A Minibinder for a Bacterial Galactosyldiacylglycerol Synthase

A lone tryptophan lies among the glutamates and aspartates of an acidic site on a bacterial galactosyldiacylglycerol synthase, sharing the surface with tyrosine, leucine and methionine side chains. An 83-residue minibinder meets this site with its second and third helices. The structures and binding effects described here are model predictions, and experiments might show otherwise.

The target, possibly a single domain of the enzyme: MIALYDAASGAKVGRISEQQLAALLGWMEEESTEDREYYLTAEDCELMGEQGIDPTLIAVLREALKGREDMDLRYAQE

The starting binder: MSIRERLEEIERKREEIFDFAERNRLSKEAALFLFKRAMVLYSRYRRIARELADIAEADERLRSIRAKVRELFRLLFEAYKAN

Predicted complex (target, then binder):
Amino acid sequence: MIALYDAASGAKVGRISEQQLAALLGWMEEESTEDREYYLTAEDCELMGEQGIDPTLIAVLREALKGREDMDLRYAQE
Amino acid sequence: MSIRERLEEIERKREEIFDFAERNRLSKEAALFLFKRAMVLYSRYRRIARELADIAEADERLRSIRAKVRELFRLLFEAYKAN
Repeated sequence: MIALYDAASGAKVGRISEQQLAALLGWMEEESTEDREYYLTAEDCELMGEQGIDPTLIAVLREALKGREDMDLRYAQE
Repeated sequence: MSIRERLEEIERKREEIFDFAERNRLSKEAALFLFKRAMVLYSRYRRIARELADIAEADERLRSIRAKVRELFRLLFEAYKAN
């Protein structure tokens, strides 16, 4: 399992599977995993849904956003 | 590559994408592709801002780049939804 954090607050905001993490990282097209921090927007969640990405993953991300327009996510393996 | 060079590259690429999107009717696929490229630019900006130990928030150039990249996200998202 992978823990998700709000990078600004340090708060744990969710948990996802390794398969779900792979889908998220593929979406982000991130060039480096060294910091394990990624920019997430509400637009990402909508676009991910339209592209058929796992709705459970998207629900976790929407909950982490809590109605904000964007946030920085961090992840760590448990 | 120096921090200055990295910022200049982000600014240049943002302008290229923004100008292209303003002057062309984007297909859904093109808008999505460019949106994800803009995400990479923001990720690069964020790393630079962290390297500067949050001084970036007081630096007008870094604030301007952040605002312009966010503007690009909105433009590309609207282009995607319109098609």

Each round mutates the template, the best binder so far, and mutations are carried forward only when they improve on it.

The first round pairs Val40His with Ser43His in helix 2, and the variant scores level with the template. Val40 rests against the target's Glu31, whereas His40 hydrogen-bonds to the backbone of its Met28. Position 43 only grazes the target either way, and the binder's Arg47 loses a salt bridge while its Arg70 gains one, so the changes may cancel.

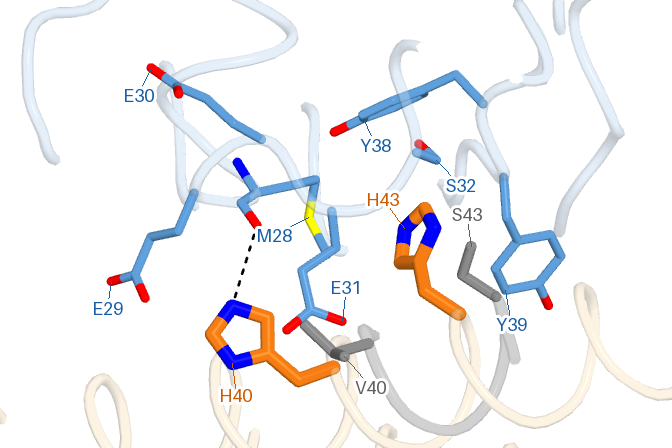
Val40His and Ser43His, with old side chains in gray, new ones in orange and target residues, including Met28, Glu30 and Glu31, in blue. Here and below, any dashes link polar atoms that lie close in one sampled model; the text goes by what most predictions agree on, which may be fewer bonds.

Val69Ile, in helix 3, also leaves predicted binding about the same. Neither side chain makes lasting contact with the target.

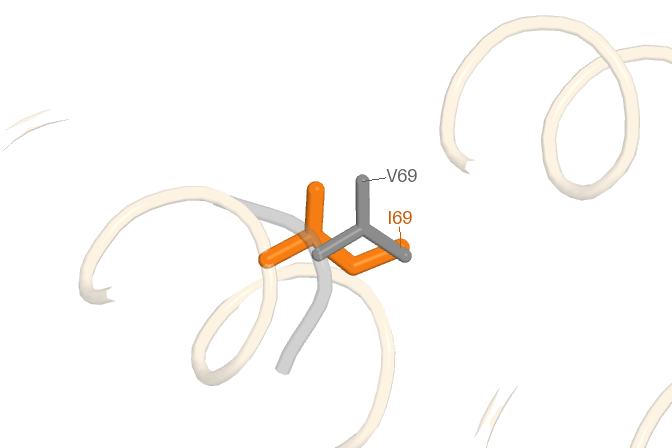
Val69Ile, with no target residue near enough to draw.

Ser43Gly with Arg50Val scores below the template. Arg50 had paired with the target's Asp35 and Glu37, but the variant cannot be placed reliably, so its contacts are unknown. Lost charge may contribute, as may the poor helix-forming tendency of glycine.

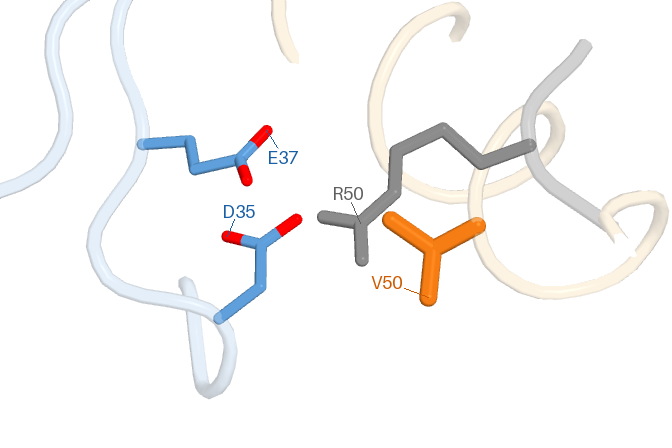
Arg50Val beside target Asp35 and Glu37.

Round four combines Phe35Tyr and Tyr42His in helix 2, and the result is expected to be a much stronger binder. Tyr35 keeps the ring's packing against target Glu43 and Leu47 and adds hydrogen bonds to Thr41 and Asp44. His42 lies against target Tyr39, as the tyrosine did. The new hydroxyl is an attractive explanation, but this round cannot separate the two mutations. Both enter the template.

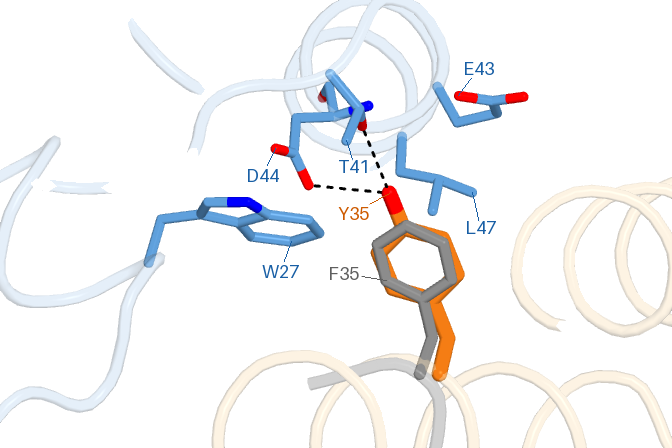
Phe35Tyr among target Thr41, Glu43, Asp44 and Leu47.

Lys36Phe gives a design that is expected to bind more weakly. The lysine lies along the target's Trp27 and Glu29, hydrogen-bonding to the backbone of the former and forming a salt bridge with the latter. Phenylalanine keeps only the packing on Trp27, which in this template apparently does not repay the polar losses.

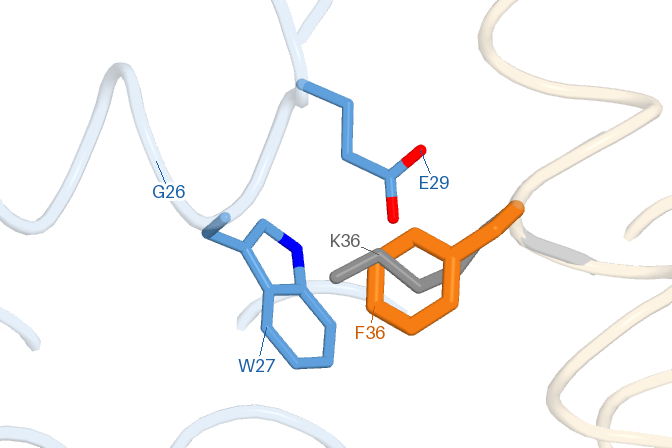
Lys36Phe beside target Gly26, Trp27 and Glu29.

With His42Arg and Arg47Phe, the binder scores below the template. Arg42 stays against target Tyr39, bonds to its backbone and pairs with target Asp44, while Phe47 gives up a marginal contact with target Asp35. Elsewhere the binder's Phe73 leaves Tyr39 and its Arg74 parts from target Glu69, so the local gains may come at the expense of helix 3.

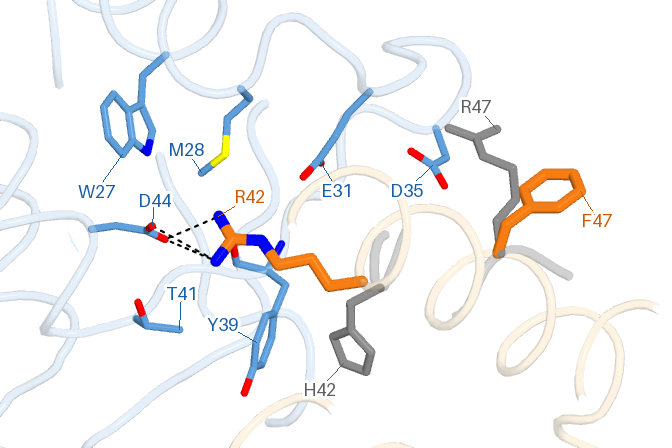
His42Arg and Arg47Phe with target residues including Asp35, Tyr39 and Asp44.

Phe73Leu, in helix 3, is expected to make a weaker binder. The phenyl ring sits against target Tyr39, which leucine scarcely reaches, and the binder's Met39 shifts from the target's Trp27 and Met28 toward that tyrosine. The position seems to need more reach than leucine offers.

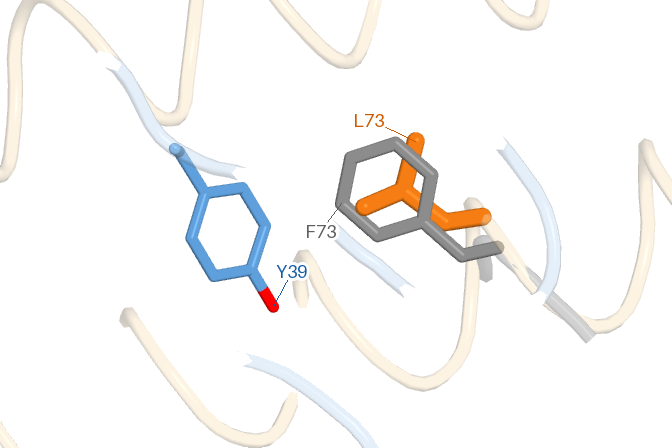
Phe73Leu next to target Tyr39.

Round eight, Lys36Arg with Arg74Met, scores far below the template. Arg36 retains the lysine's contacts and adds a hydrogen bond to the backbone of target Gly26. Met74 trades a salt bridge with target Glu69 for packing on target Glu43. Losing a positive charge beside these acids is a plausible cause, although either mutation could contribute.

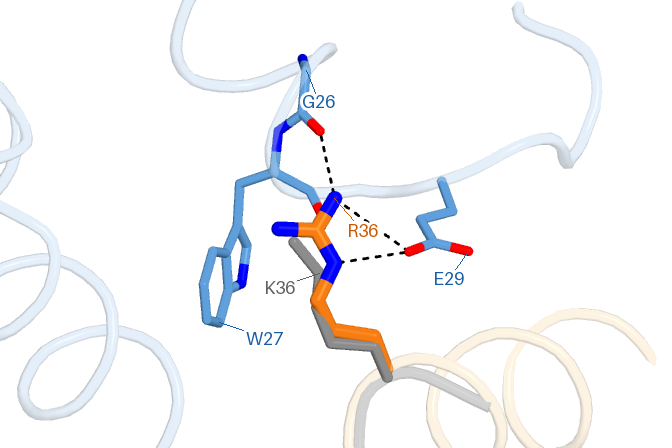
Lys36Arg beside target Gly26, Trp27 and Glu29.

Arg70Lys and Phe73Met together lower the predicted affinity. Arg70 spans the target's Glu43 and Glu69, whereas lysine turns to its Asp70, which loses its pairing with the binder's Arg66. Met73 still leans on target Tyr39. Keeping the charge and the nonpolar contact is not enough here, perhaps because side-chain shape also counts.

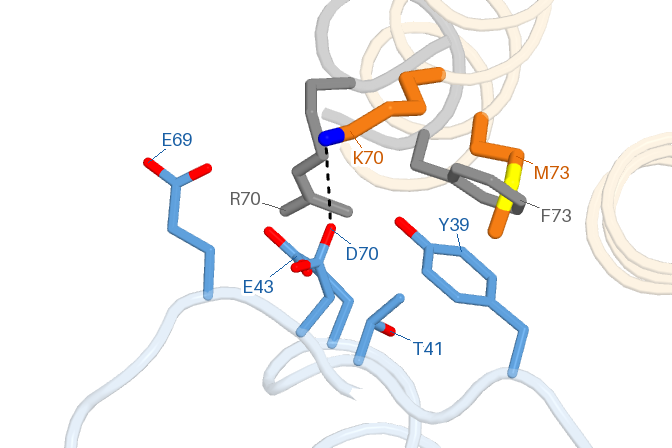
Arg70Lys and Phe73Met with target Tyr39, Glu43, Glu69 and Asp70.

Arg74Asn, made alone, scores below the template. The short, neutral amide only brushes target Glu43, and the salt bridge to target Glu69 disappears. This supports the idea that position 74 benefits from a long, positive side chain.

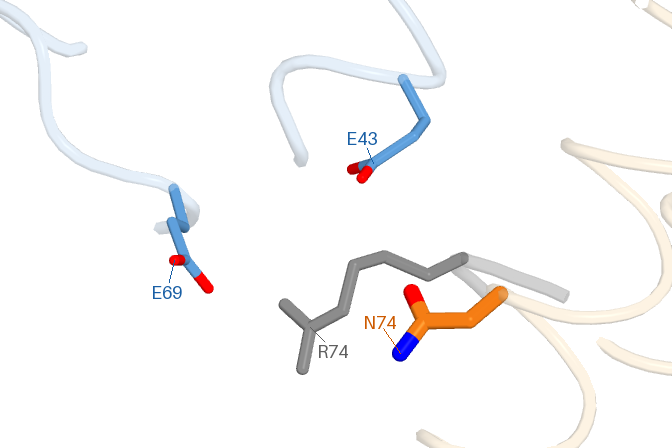
Arg74Asn near target Glu43 and Glu69.

From Lys36Tyr with His42Met, a weaker binder is expected. Met42 preserves the contact with target Tyr39, and Tyr36 lies on target Trp27 but lacks the lysine's hydrogen bond and salt bridge. The pattern resembles that of Lys36Phe, though the share due to methionine is unknown.

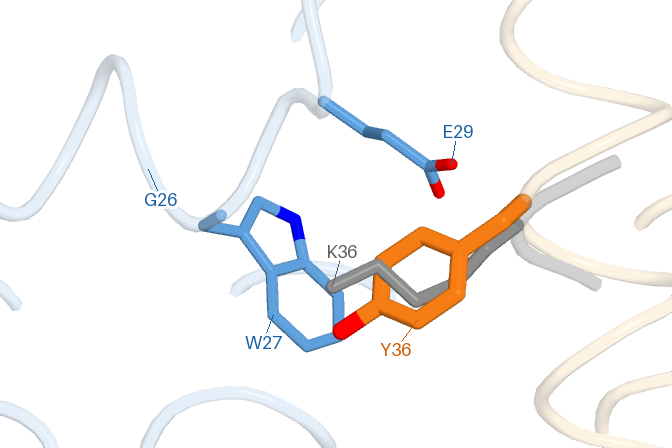
Lys36Tyr beside target Gly26, Trp27 and Glu29.

Round twelve brings Arg66Lys and Arg70Ala, and the design scores below the template. Arg66 had paired with target Asp70, and Arg70 with target Glu43 and Glu69. Neither replacement holds on to the target, and new salt bridges from helix 2 apparently fail to compensate.

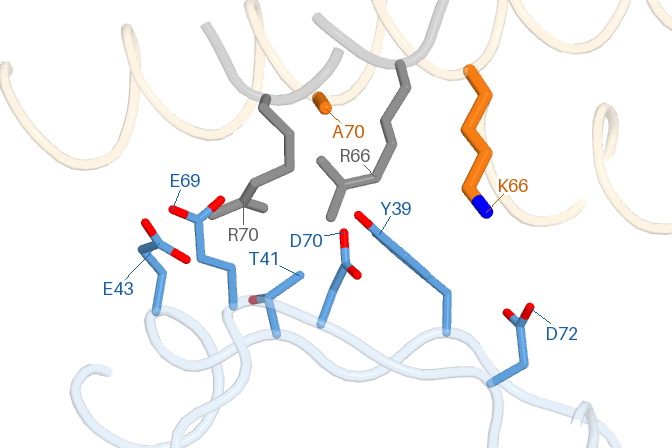
Arg66Lys and Arg70Ala with target residues including Glu43, Glu69 and Asp70.

The Arg70Trp variant is expected to be a much weaker binder. Its indole settles against the target's Thr41 and Asp70 but cannot replace the salt bridges to Glu43 and Glu69. The binder's Tyr35, Lys36 and Met39 also lose contacts, which suggests that the bulky ring disturbs the fit of the neighboring helix.

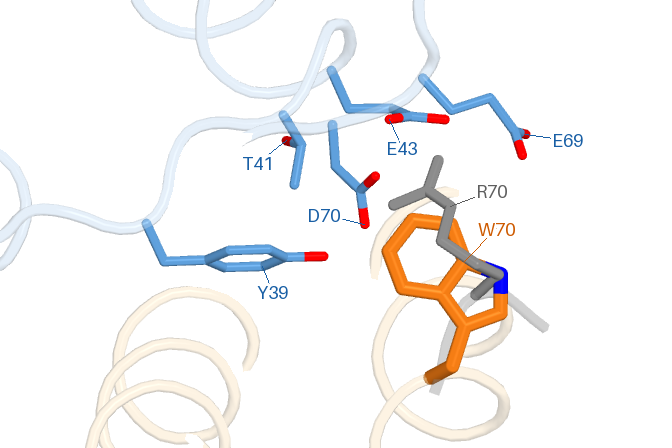
Arg70Trp among target Thr41, Glu43, Glu69 and Asp70.

Leu32Glu, in helix 2, scores far below the template. Leucine only skims the target's Trp27, Leu47 and Gln51, and glutamate makes similarly faint contact, but the binder's Lys36 loses its polar bonds to target Trp27 and Glu29. A carboxylate is probably unwelcome facing so acidic a surface, and it may also distract the lysine one helical turn away.

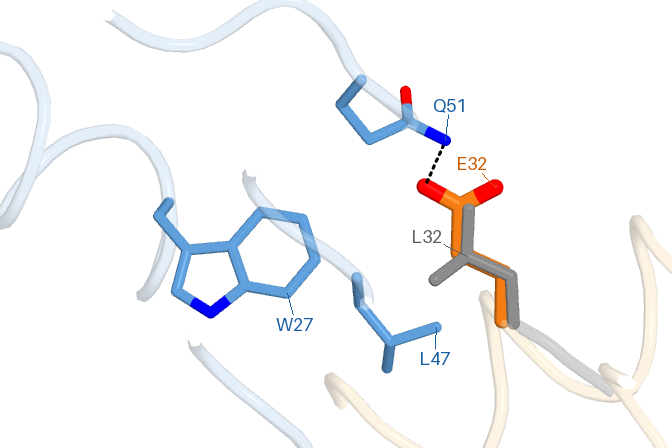
Leu32Glu near target Trp27, Leu47 and Gln51.

Val69Leu scores above the template and is carried forward. Valine just grazes target Tyr39 in this background and leucine has no persistent target contact, so direct interactions do not explain the gain. The binder's Leu32 now nestles against target Trp27 and Gln51, and its Val40 against target Glu31, although its Arg50 releases target Glu37. Leucine favors helices more than valine or isoleucine does and may subtly improve the binder's own packing.

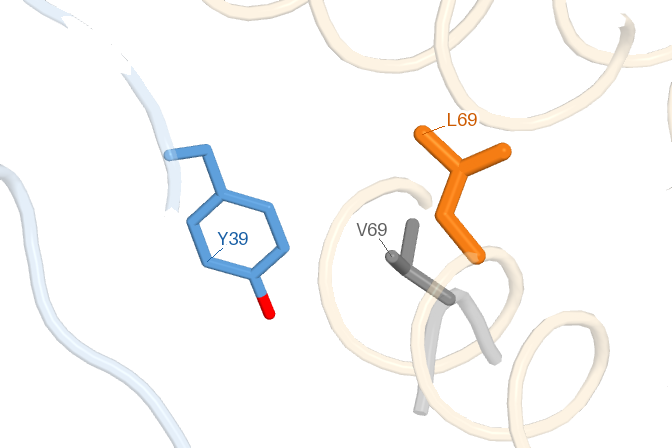
Val69Leu with target Tyr39.

Combining Leu32Val and Arg47Trp yields what is expected to be a far weaker binder. The shorter valine withdraws from target Trp27 and hardly meets Gln51. Tryptophan forfeits the salt bridge that Arg47 makes to target Glu30 in this template, and the binder's Val40 and Arg44 let go of target Glu31. Lost packing and lost charge could both be responsible.

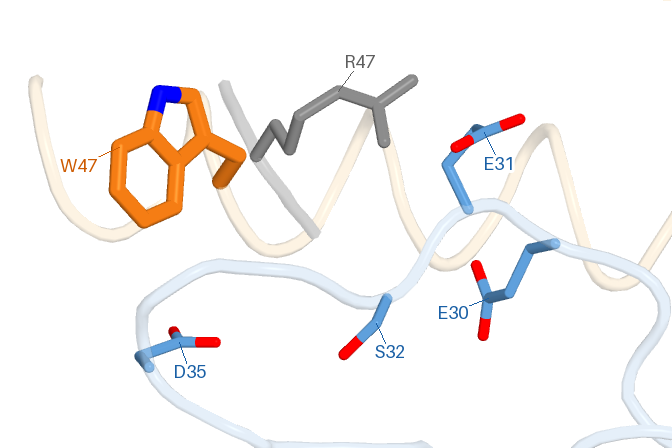
Arg47Trp near target Glu30, Glu31, Ser32 and Asp35.

In round seventeen, Tyr35Phe with Arg50Tyr scores on a par with the template, which stays as it is. Phe35 still sits against target Glu43 and Leu47 but has no hydrogen bonds to Thr41 and Asp44, and Tyr50 abandons the salt bridge to target Asp35. The contacts do not explain why these losses cost so little, and they caution against crediting the hydroxyl alone in round four.

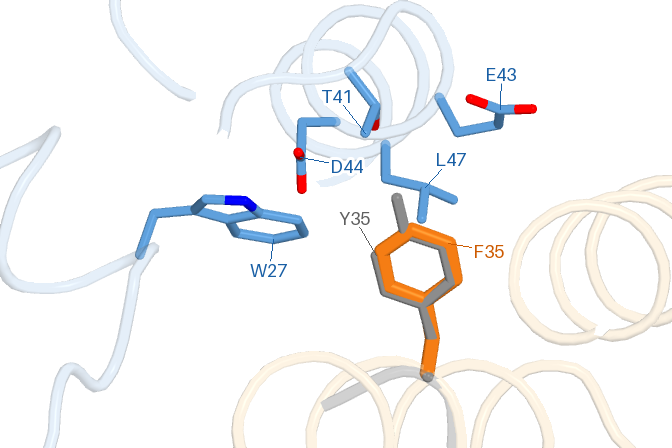
Tyr35Phe among target Thr41, Glu43, Asp44 and Leu47.

Lys36Phe returns alongside Asn83Ala, and this design is expected to be a stronger binder, so it becomes the template. As before, Phe36 rests on target Trp27 and sacrifices the lysine's polar bonds. Position 83, at the binder's C terminus, has no stable target contact in either form, while the binder's Arg46 and Arg50 gain contacts with target Glu37. Since Lys36Phe alone scored lower earlier, the difference may lie in Ala83, in the Leu69 now present, or in their combination with the ring.

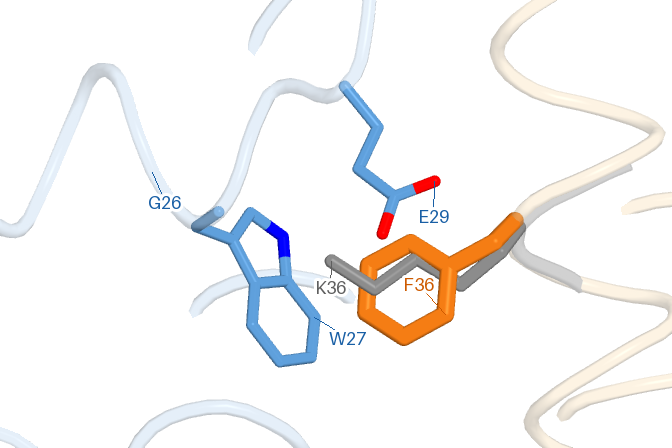
Lys36Phe with target Gly26, Trp27 and Glu29.

Phe36Val scores far below this new template. Valine makes only glancing contact with target Trp27 and Glu29, offering neither the broad face of phenylalanine nor the long, charged arm of lysine. Reaching the tryptophan appears to matter.

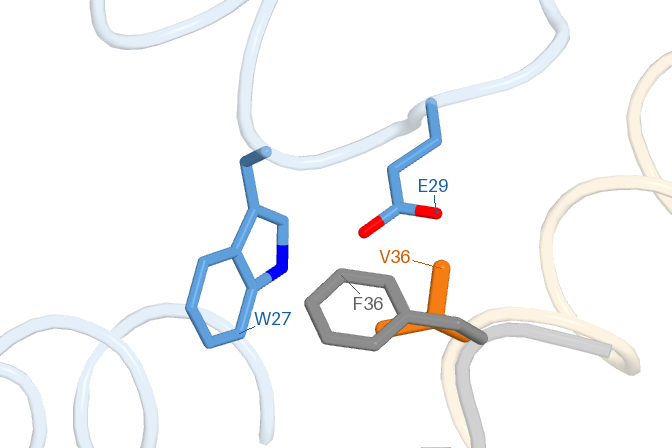
Phe36Val beside target Trp27 and Glu29.

The best design overall is that of round eighteen, which carries Phe35Tyr, Lys36Phe, Tyr42His, Val69Leu and Asn83Ala. Its interface is modelled with confidence, and it is expected to be a much stronger binder than the starting design.

Its sequence: MSIRERLEEIERKREEIFDFAERNRLSKEAALFLYFRAMVLHSRYRRIARELADIAEADERLRSIRAKLRELFRLLFEAYKAA

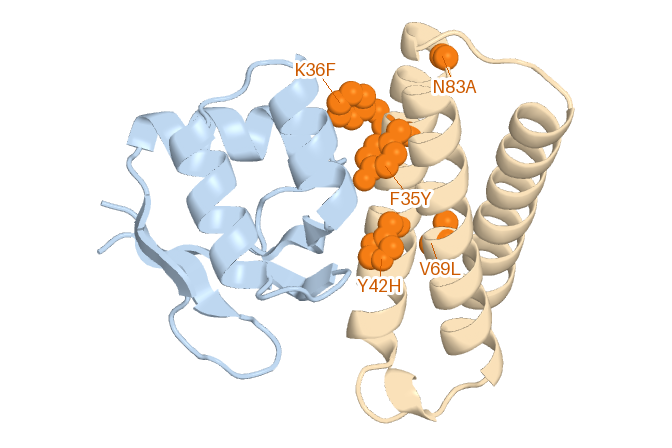
The final complex, with the target in pale blue, the binder in pale orange and side chains that differ from the start as orange spheres.

Against this target, the predictions favor a largely aromatic center bordered by positive charge. On the binder's helix 2, they favor leucine at 32, a ring at 35 against target Glu43 and Leu47, and a side chain at 36 large enough to lie on target Trp27, with the choice of phenylalanine or lysine depending on the rest of the sequence. Tyr35 and His42 are favored as a pair, with His42 and the binder's Phe73 both meeting target Tyr39. The binder's Arg46, Phe77, Tyr80 and Lys81 also form part of the interface, though no round tests them.

On helix 3, the predictions favor arginine at 70, facing target Glu43 and Glu69, arginine at 74, also facing Glu69, and leucine at 69, just outside the interface. They disfavor an acid at binder position 32, shorter side chains at 36 or 73, and neutral replacements for those arginines, especially a bulky ring at 70.